# Editing a nanobody against a BIG2 domain-containing protein

The target, from an Armatimonadota bacterium: MSETQYWDVFPKSIKVSKVAYPVSVSLTLRGTPRGTVIFESANTGVATVSAEGVVSLGTTLGGSEITVYDSDDRDSVRFVRVEVVEYGKSDIQVS

The starting nanobody, numbered sequentially along the chain: EVQLVESGGGLVQTGGSLRLSCTASGSISSFDIMGWYRQVPGTQYELVAGIGFDDYKFYEDSVKGRFTISRDNAKNTLYLQMNSLKPEDTGMYYCAGARRSENKMSWGQGTQVTVSS

Computed backbone of the complex, before any changes:
């Protein structure tokens, strides 16, 4: 465990089969950010993210990154990778 | 601590091009994710383009087709090629990177891009 109480987001990576319909993954915050946590998706065709941190799949195969900001601390930025594939060995993989 | 230093900014006319560079003091391959951010004074930082550890590239909608992110591990440098520049692209451009296991982002000092009409 970190000796300093920072905030973080989990999971760090989401890989989902498109045929695993419909799927949402809630991002979990650990710790206490200084300000408001802001979520953004770099490719909303692949995945969207709500203000509450709920990641939903779009219609496009491929990848996106979810950027997670602390509005009061620019050094506090985290990333969650999202990959959507045609068909995989399991419906959802998180890590 | 890895330091990031941007260069390549400047004044350019609408429709022009610039290539931004970001050189790391340590190995650039140690970052799981890197990106370019921009800020107009008085506004929040805006993600422009990013590149993940699987070389996955992503872009803000307003720059897709005009900007290209790339990296050269041998030169320890991240690039942003900016074509068809518009006045709304004006801002301070920052290089940033993080390891997924860390709770902080490393930032450069920024390089100014000014697009005149």
């Amino acid at each position: 465990m970190s000796e300093t109480q920072y905030w973080d987001v989990f999971p760090k990576s989401i890989k989902v089969s498109k045929v695993a319909y419909p799927v949402s993954v809630s991002l979990t915050l650990r710790g206490t950010p200084r300000g408001t946590v802001i979520f953004e998706s770099a490719n909303t065709g692949v995945a969207t993210v709500s203000a509450e941190g709920v990641v939903s799949l779009g219609t496009t195969l491929g990848g996106s990154e979810i950027t997670v900001y602390d509005s009061d601390d620019r050094d506090s930025v985290r990333f969650v990778r999202v990959e959507v594939v045609e068909y995989g060995k399991s419906d959802i993989q998180v890590s | 601590e890895v330091q990031l230093v941007e260069s390549g900014g400047g004044l350019v006319q609408t429709g022009g091009s610039l290539r931004l560079s970001c050189t790391a003091s340590g190995s650039i391959s140690s970052f799981d994710i890197m990106g370019w951010y921009r800020q107009v004074p008085g506004t929040q930082y805006e993600l422009v383009a990013g590149i993940g550890f699987d070389d996955y590239k992503f872009y803000e909608d307003s720059v897709k087709g005009r900007f290209t992110i790339s990296r050269d591990n041998a030169k320890n440098t991240l690039y942003l090629q900016m074509n068809s520049l518009k006045p709304e692209d004006t801002g301070m451009y920052y290089c940033a990177g993080a390891r997924r296991s860390e709770n902080k982002m490393s930032w450069g000092q920024g390089t100014q891009v000014t697009v005149s009409s």

All structures and outcomes here are computed predictions, and real binding may differ.

## 1. Y56T and Y59W

Do Y56T and Y59W, both in CDR2, weaken or strengthen the nanobody's grip? Neither: the predicted grip is essentially unchanged. The edits trade one tyrosine for a small hydroxyl side chain and another for a larger ring, but neither design settles convincingly on the target. The starting nanobody remains the reference, the best design so far.

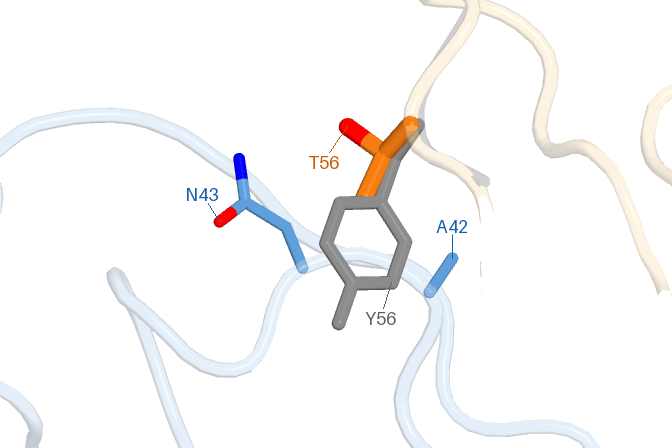
Y56T near target Ala42 and Asn43, with the old binder laid onto the new pose, the old side chain gray, the new one orange and target residues blue. Dashes in these pictures mark polar contacts in a single prediction; the text follows the consensus of the predictions, so the two can differ.

## 2. F58W and N103H

Is binding lost with F58W in CDR2 and N103H in CDR3? Yes, predicted binding declines. Both side chains grow, but with no reliable placement before or after, contacts cannot explain the decline.

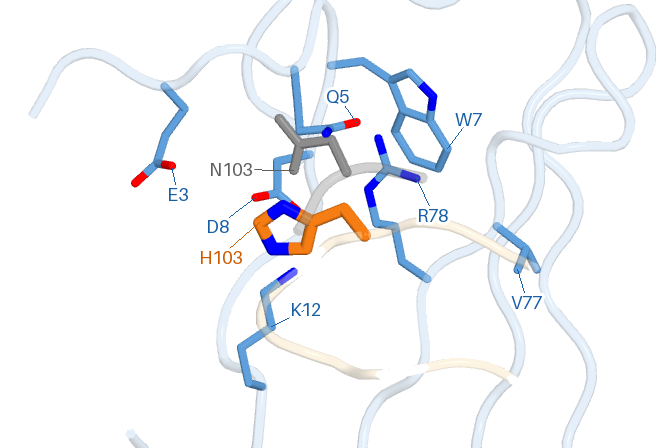
N103H with nearby target residues, including Gln5, Val77 and Arg78.

## 3. Y56Q

Is binding gained or reduced with Y56Q alone? Reduced, according to the prediction. A flexible amide replaces the aromatic ring, and the nanobody's position stays too uncertain to say why that hurts.

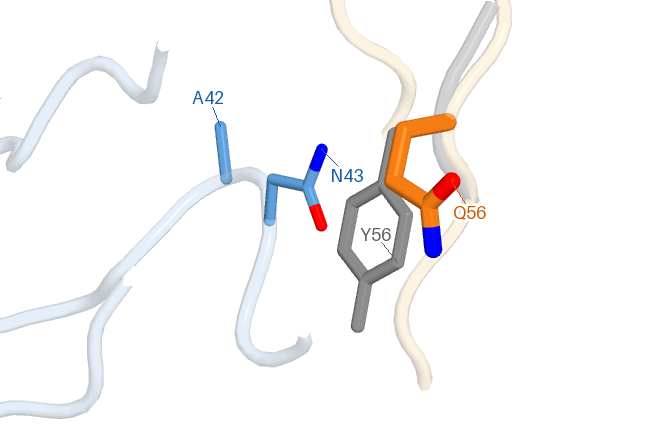
Y56Q near target Ala42 and Asn43, with the old binder laid onto the new pose.

## 4. I33M and Y56H

Do I33M in CDR1 and Y56H in CDR2 compromise binding? No, they are a predicted improvement, and a credible complex now emerges. The binder's Met33 rests against Thr67 on a target strand, while its His56 packs against and hydrogen-bonds to Asn43 in a target loop.

Unbranched methionine may fit the strand surface more easily than isoleucine, and histidine offers a compact ring that can pair with an amide. Either edit could be responsible, and both enter the new reference.

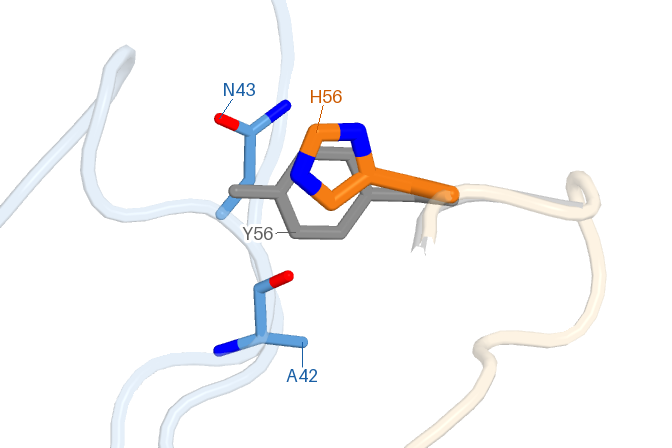
Y56H beside target Ala42 and Asn43, with the old binder laid onto the new pose.

## 5. F58V and N103W

What do F58V and N103W do to the grip? They are expected to weaken it. In the reference, the binder's Phe58 lies against target Ala42, while its Asn103 packs on target Arg78 and makes a backbone-to-backbone hydrogen bond with Val77. Shrinking one and enlarging the other leaves no dependable binding position, and we cannot separate their effects.

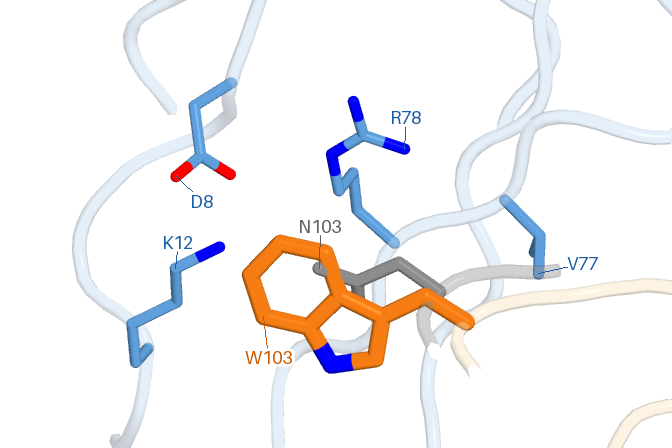
N103W with target Asp8, Lys12, Val77 and Arg78.

## 6. H56Q and N103I

Does binding suffer with H56Q and N103I? Yes, predicted binding falls sharply, and the placement becomes uncertain. Glutamine removes the ring that met target Asn43. Isoleucine puts a branched hydrophobe where asparagine lay against target Arg78, and might disturb the backbone pairing with Val77.

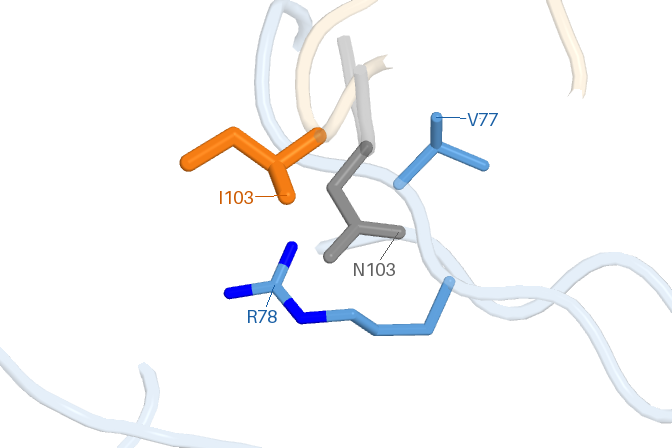
N103I near target Val77 and Arg78, with the mutant laid onto the earlier design's pose.

## 7. A98H and N103Y

Do we gain or lose binding with A98H and N103Y, both in CDR3? We lose a great deal in the prediction, along with any clear docking position. The binder's small Ala98 sat against target Phe79, and its Asn103 against Arg78. Two added rings may crowd this strand, though either could be at fault.

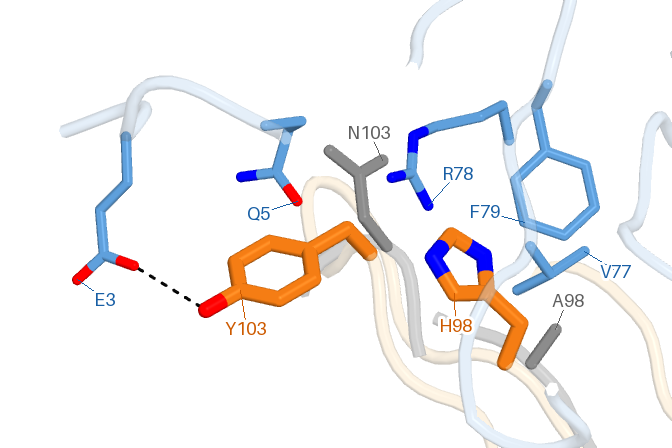
N103Y and A98H with target residues including Val77, Arg78 and Phe79.

## 8. F58Y

Does F58Y compromise binding relative to the reference? Yes, the mutant is predicted to bind less well and has no trustworthy placement. Tyrosine adds only a hydroxyl to the ring that touched target Ala42, so perhaps there is little room for a longer aromatic side chain.

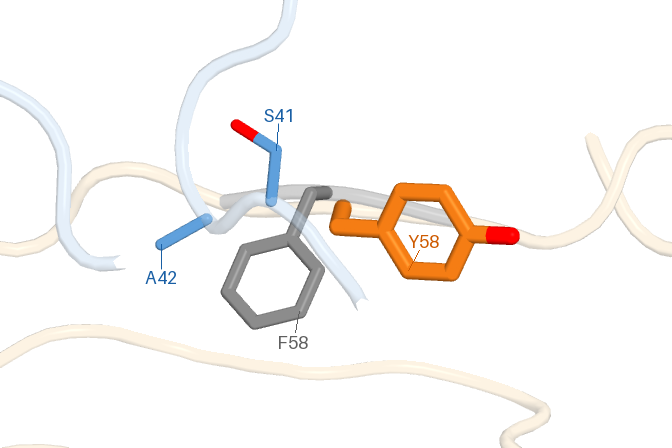
F58Y beside target Ser41 and Ala42.

## 9. F58Q

Would F58Q loosen or tighten the grip? Neither, as the computed grip is about the same. The ring's packing on target Ala42 gives way to a hydrogen bond from glutamine to the backbone of target Ser41, and the binder's Met33 picks up contact with Ala42. The ring seems replaceable, but the reference stays as it is.

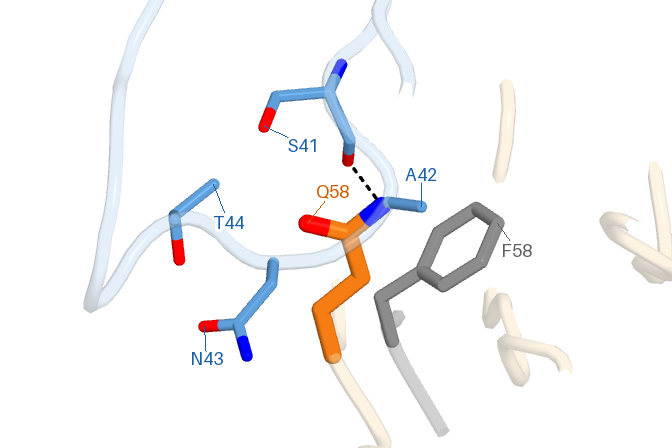
F58Q beside target Ser41, Ala42, Asn43 and Thr44.

## 10. F58N

Is binding lost with F58N? No, a gain is predicted. Where phenylalanine simply leaned on target Ala42, asparagine hydrogen-bonds to the backbone of Ala42 and Thr44, and also packs against and bonds to the Thr44 side chain. Elsewhere, the binder's Met33 reaches Ala42 and its framework Tyr37 packs on target Glu40.

Asparagine is one carbon shorter than glutamine, which may place its amide better against this stretch of backbone. Asn58 joins the reference.

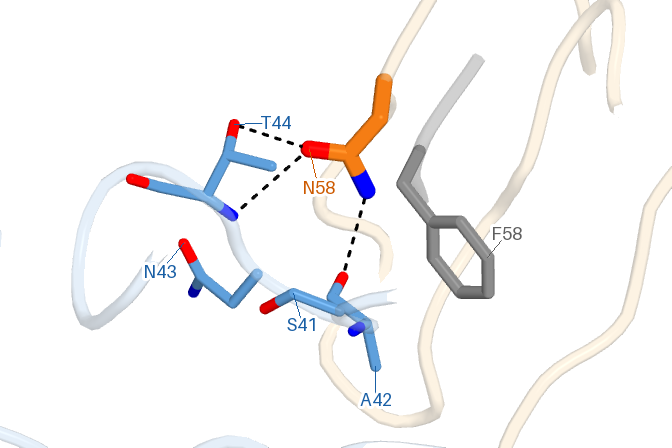
F58N beside target Ser41, Ala42, Asn43 and Thr44.

## 11. M33N and A98S

Is binding gained or reduced with M33N and A98S? Reduced, the prediction says. The binder's Met33 packed on target Ala42 and Thr67, whereas asparagine only grazes Ala42 and Glu65. Ser98 keeps alanine's contact with target Phe79. The binder's Tyr37 also loses its hydrogen bond and packing with target Glu40, and its Asn58 loses the bond to Ala42.

The shorter side chain at 33 looks the likelier cause, although this pair cannot prove it.

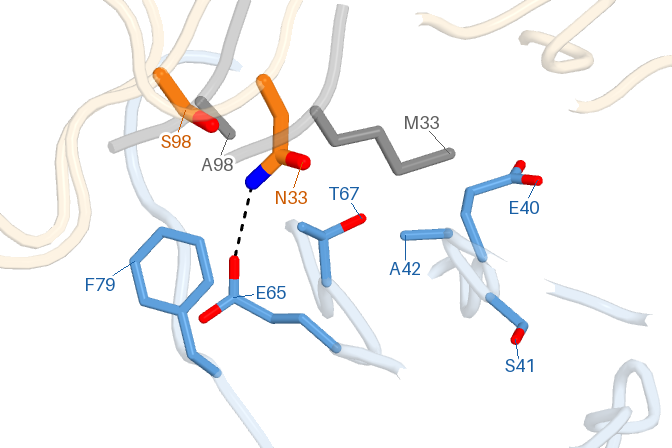
M33N and A98S with target residues including Ala42, Glu65, Thr67 and Phe79.

## 12. N58Y and K104E

Do N58Y and the CDR3 edit K104E compromise binding? Yes, severely in the prediction, and no convincing complex remains. Tyrosine removes the amide that bonded to target Ala42 and Thr44. The binder's Lys104 only brushed target Asp75 and Val77, but reversing its charge near that aspartate could add repulsion.

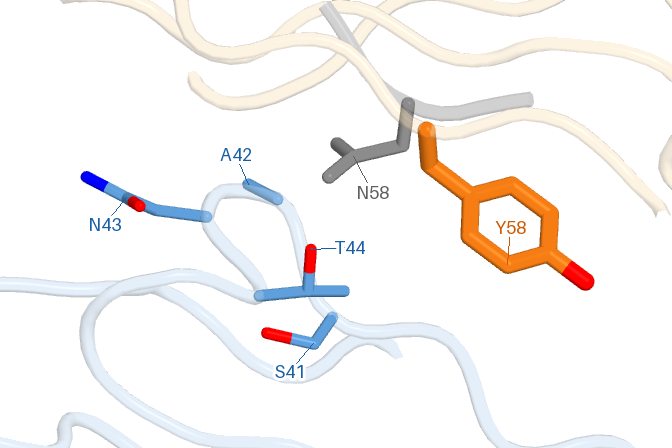
N58Y beside target Ser41, Ala42, Asn43 and Thr44.

## 13. M33D

Does M33D weaken or strengthen the grip? It greatly weakens the predicted grip and leaves the docking uncertain. This single edit replaces the methionine that covered target Ala42 and Thr67 with a short acid, near the target's Glu40 and Glu65. Lost packing would fit both this mutant and the one carrying Asn33, with charge repulsion plausibly adding to the cost here.

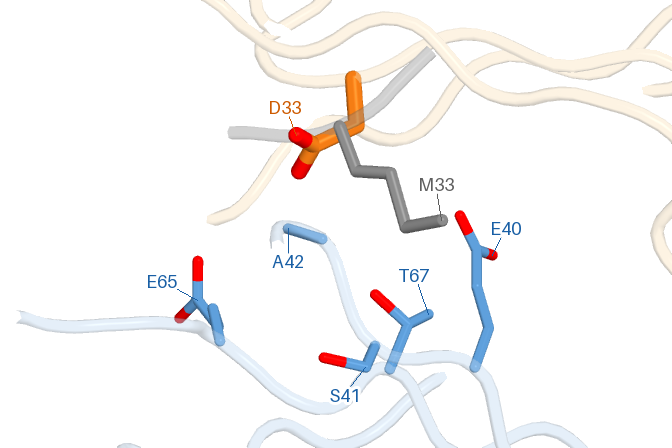
M33D with target residues including Glu40, Ala42, Glu65 and Thr67.

## 14. R100T and M105R

Do R100T and M105R, both in CDR3, cost us binding? No, they bring a large predicted gain. The binder's Arg100 formed a salt bridge with target Glu65 and packed on Phe79; threonine gives up the bridge and packs on both. Arg105 retains methionine's packing on target Tyr69, Asp75 and Val77 and its backbone pairing with Asp75, while adding a hydrogen bond to the backbone of Arg74.

The interface shifts as well. The binder's Met33 moves from target Ala42 onto Glu65 and Phe79, and its Asn58 loses its bonds to the target backbone, ending up against Ala42.

Arginine's long stem probably stands in for methionine while its tip bonds to the loop, and the smaller threonine may make room for Met33. Neither edit can claim the gain alone, and both carry forward.

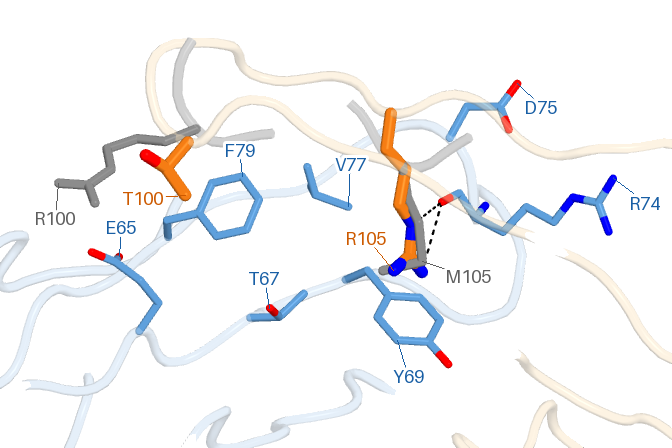
M105R and R100T with target residues including Glu65, Tyr69, Arg74, Asp75 and Phe79.

## 15. T100H and E102Y

Is binding gained or reduced with T100H and E102Y in CDR3? Much reduced, by prediction. Like threonine, the binder's His100 packs on target Phe79, and it exchanges packing on Glu65 for a hydrogen bond. Position 102 hardly reaches target Val77 and Phe79 as either glutamate or tyrosine. These contacts do not explain so large a drop.

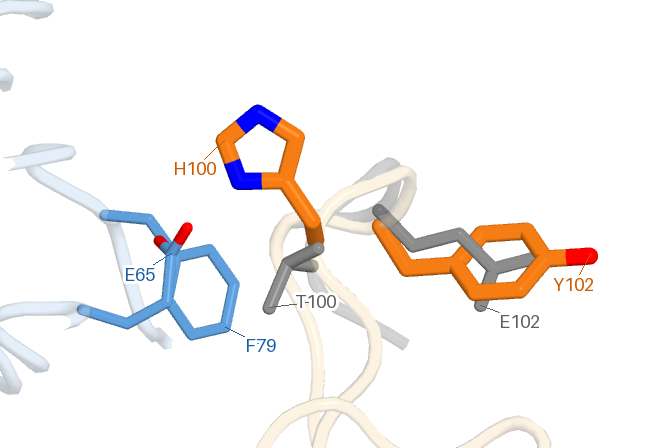
T100H and E102Y beside target Glu65 and Phe79.

## 16. N58F and T100G

Do N58F and T100G compromise binding relative to the reference? Yes, the predicted loss is large. Phe58 touches target Ala42 just as asparagine did. Glycine, however, loses threonine's contact with target Glu65 and scarcely meets Phe79, and the binder's Met33 loses both as well. Thr100 may therefore support a shared patch of packing, though the edit at 58 could contribute.

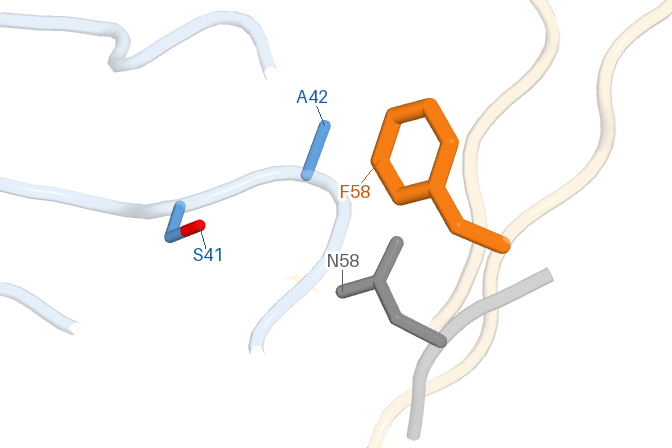
N58F beside target Ser41 and Ala42.

## What does this target want from a binder?

The best design overall is mutant 14, carrying I33M, Y56H, F58N, R100T and M105R: EVQLVESGGGLVQTGGSLRLSCTASGSISSFDMMGWYRQVPGTQYELVAGIGFDDHKNYEDSVKGRFTISRDNAKNTLYLQMNSLKPEDTGMYYCAGARTSENKRSWGQGTQVTVSS

It is predicted to bind far better than the start, with moderate confidence in the interface.

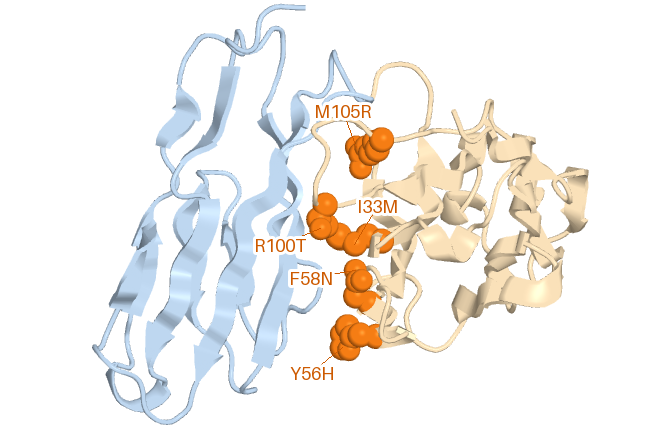
The whole final complex, with the target pale blue, the binder pale orange and side chains that differ from the start as orange spheres.

Around target Glu65 and Phe79, the predictions favor close packing: a long hydrophobic methionine at binder position 33, a small alanine at 98 and a compact threonine at 100. Along the target's Arg74 to Val77 loop, they favor backbone pairing through the binder's Asn103 and Arg105, with the arginine supplying both packing and a hydrogen-bonding tip. At target Ala42 and Asn43, they favor histidine at binder position 56 and a short amide at 58.

The nanobody's framework also carries the modelled interface. Its Tyr37 and Leu47 meet target Glu40, its Gln44 bonds to Thr36, and its Tyr45, Tyr94 and Trp107 gather around Arg74, though none of these was edited.

The predictions argue most directly against aspartate at binder position 33 and tyrosine at 58. Replacing Asn103 with larger side chains, or Thr100 with histidine or glycine, also looks unfavorable, but those edits always came with a partner.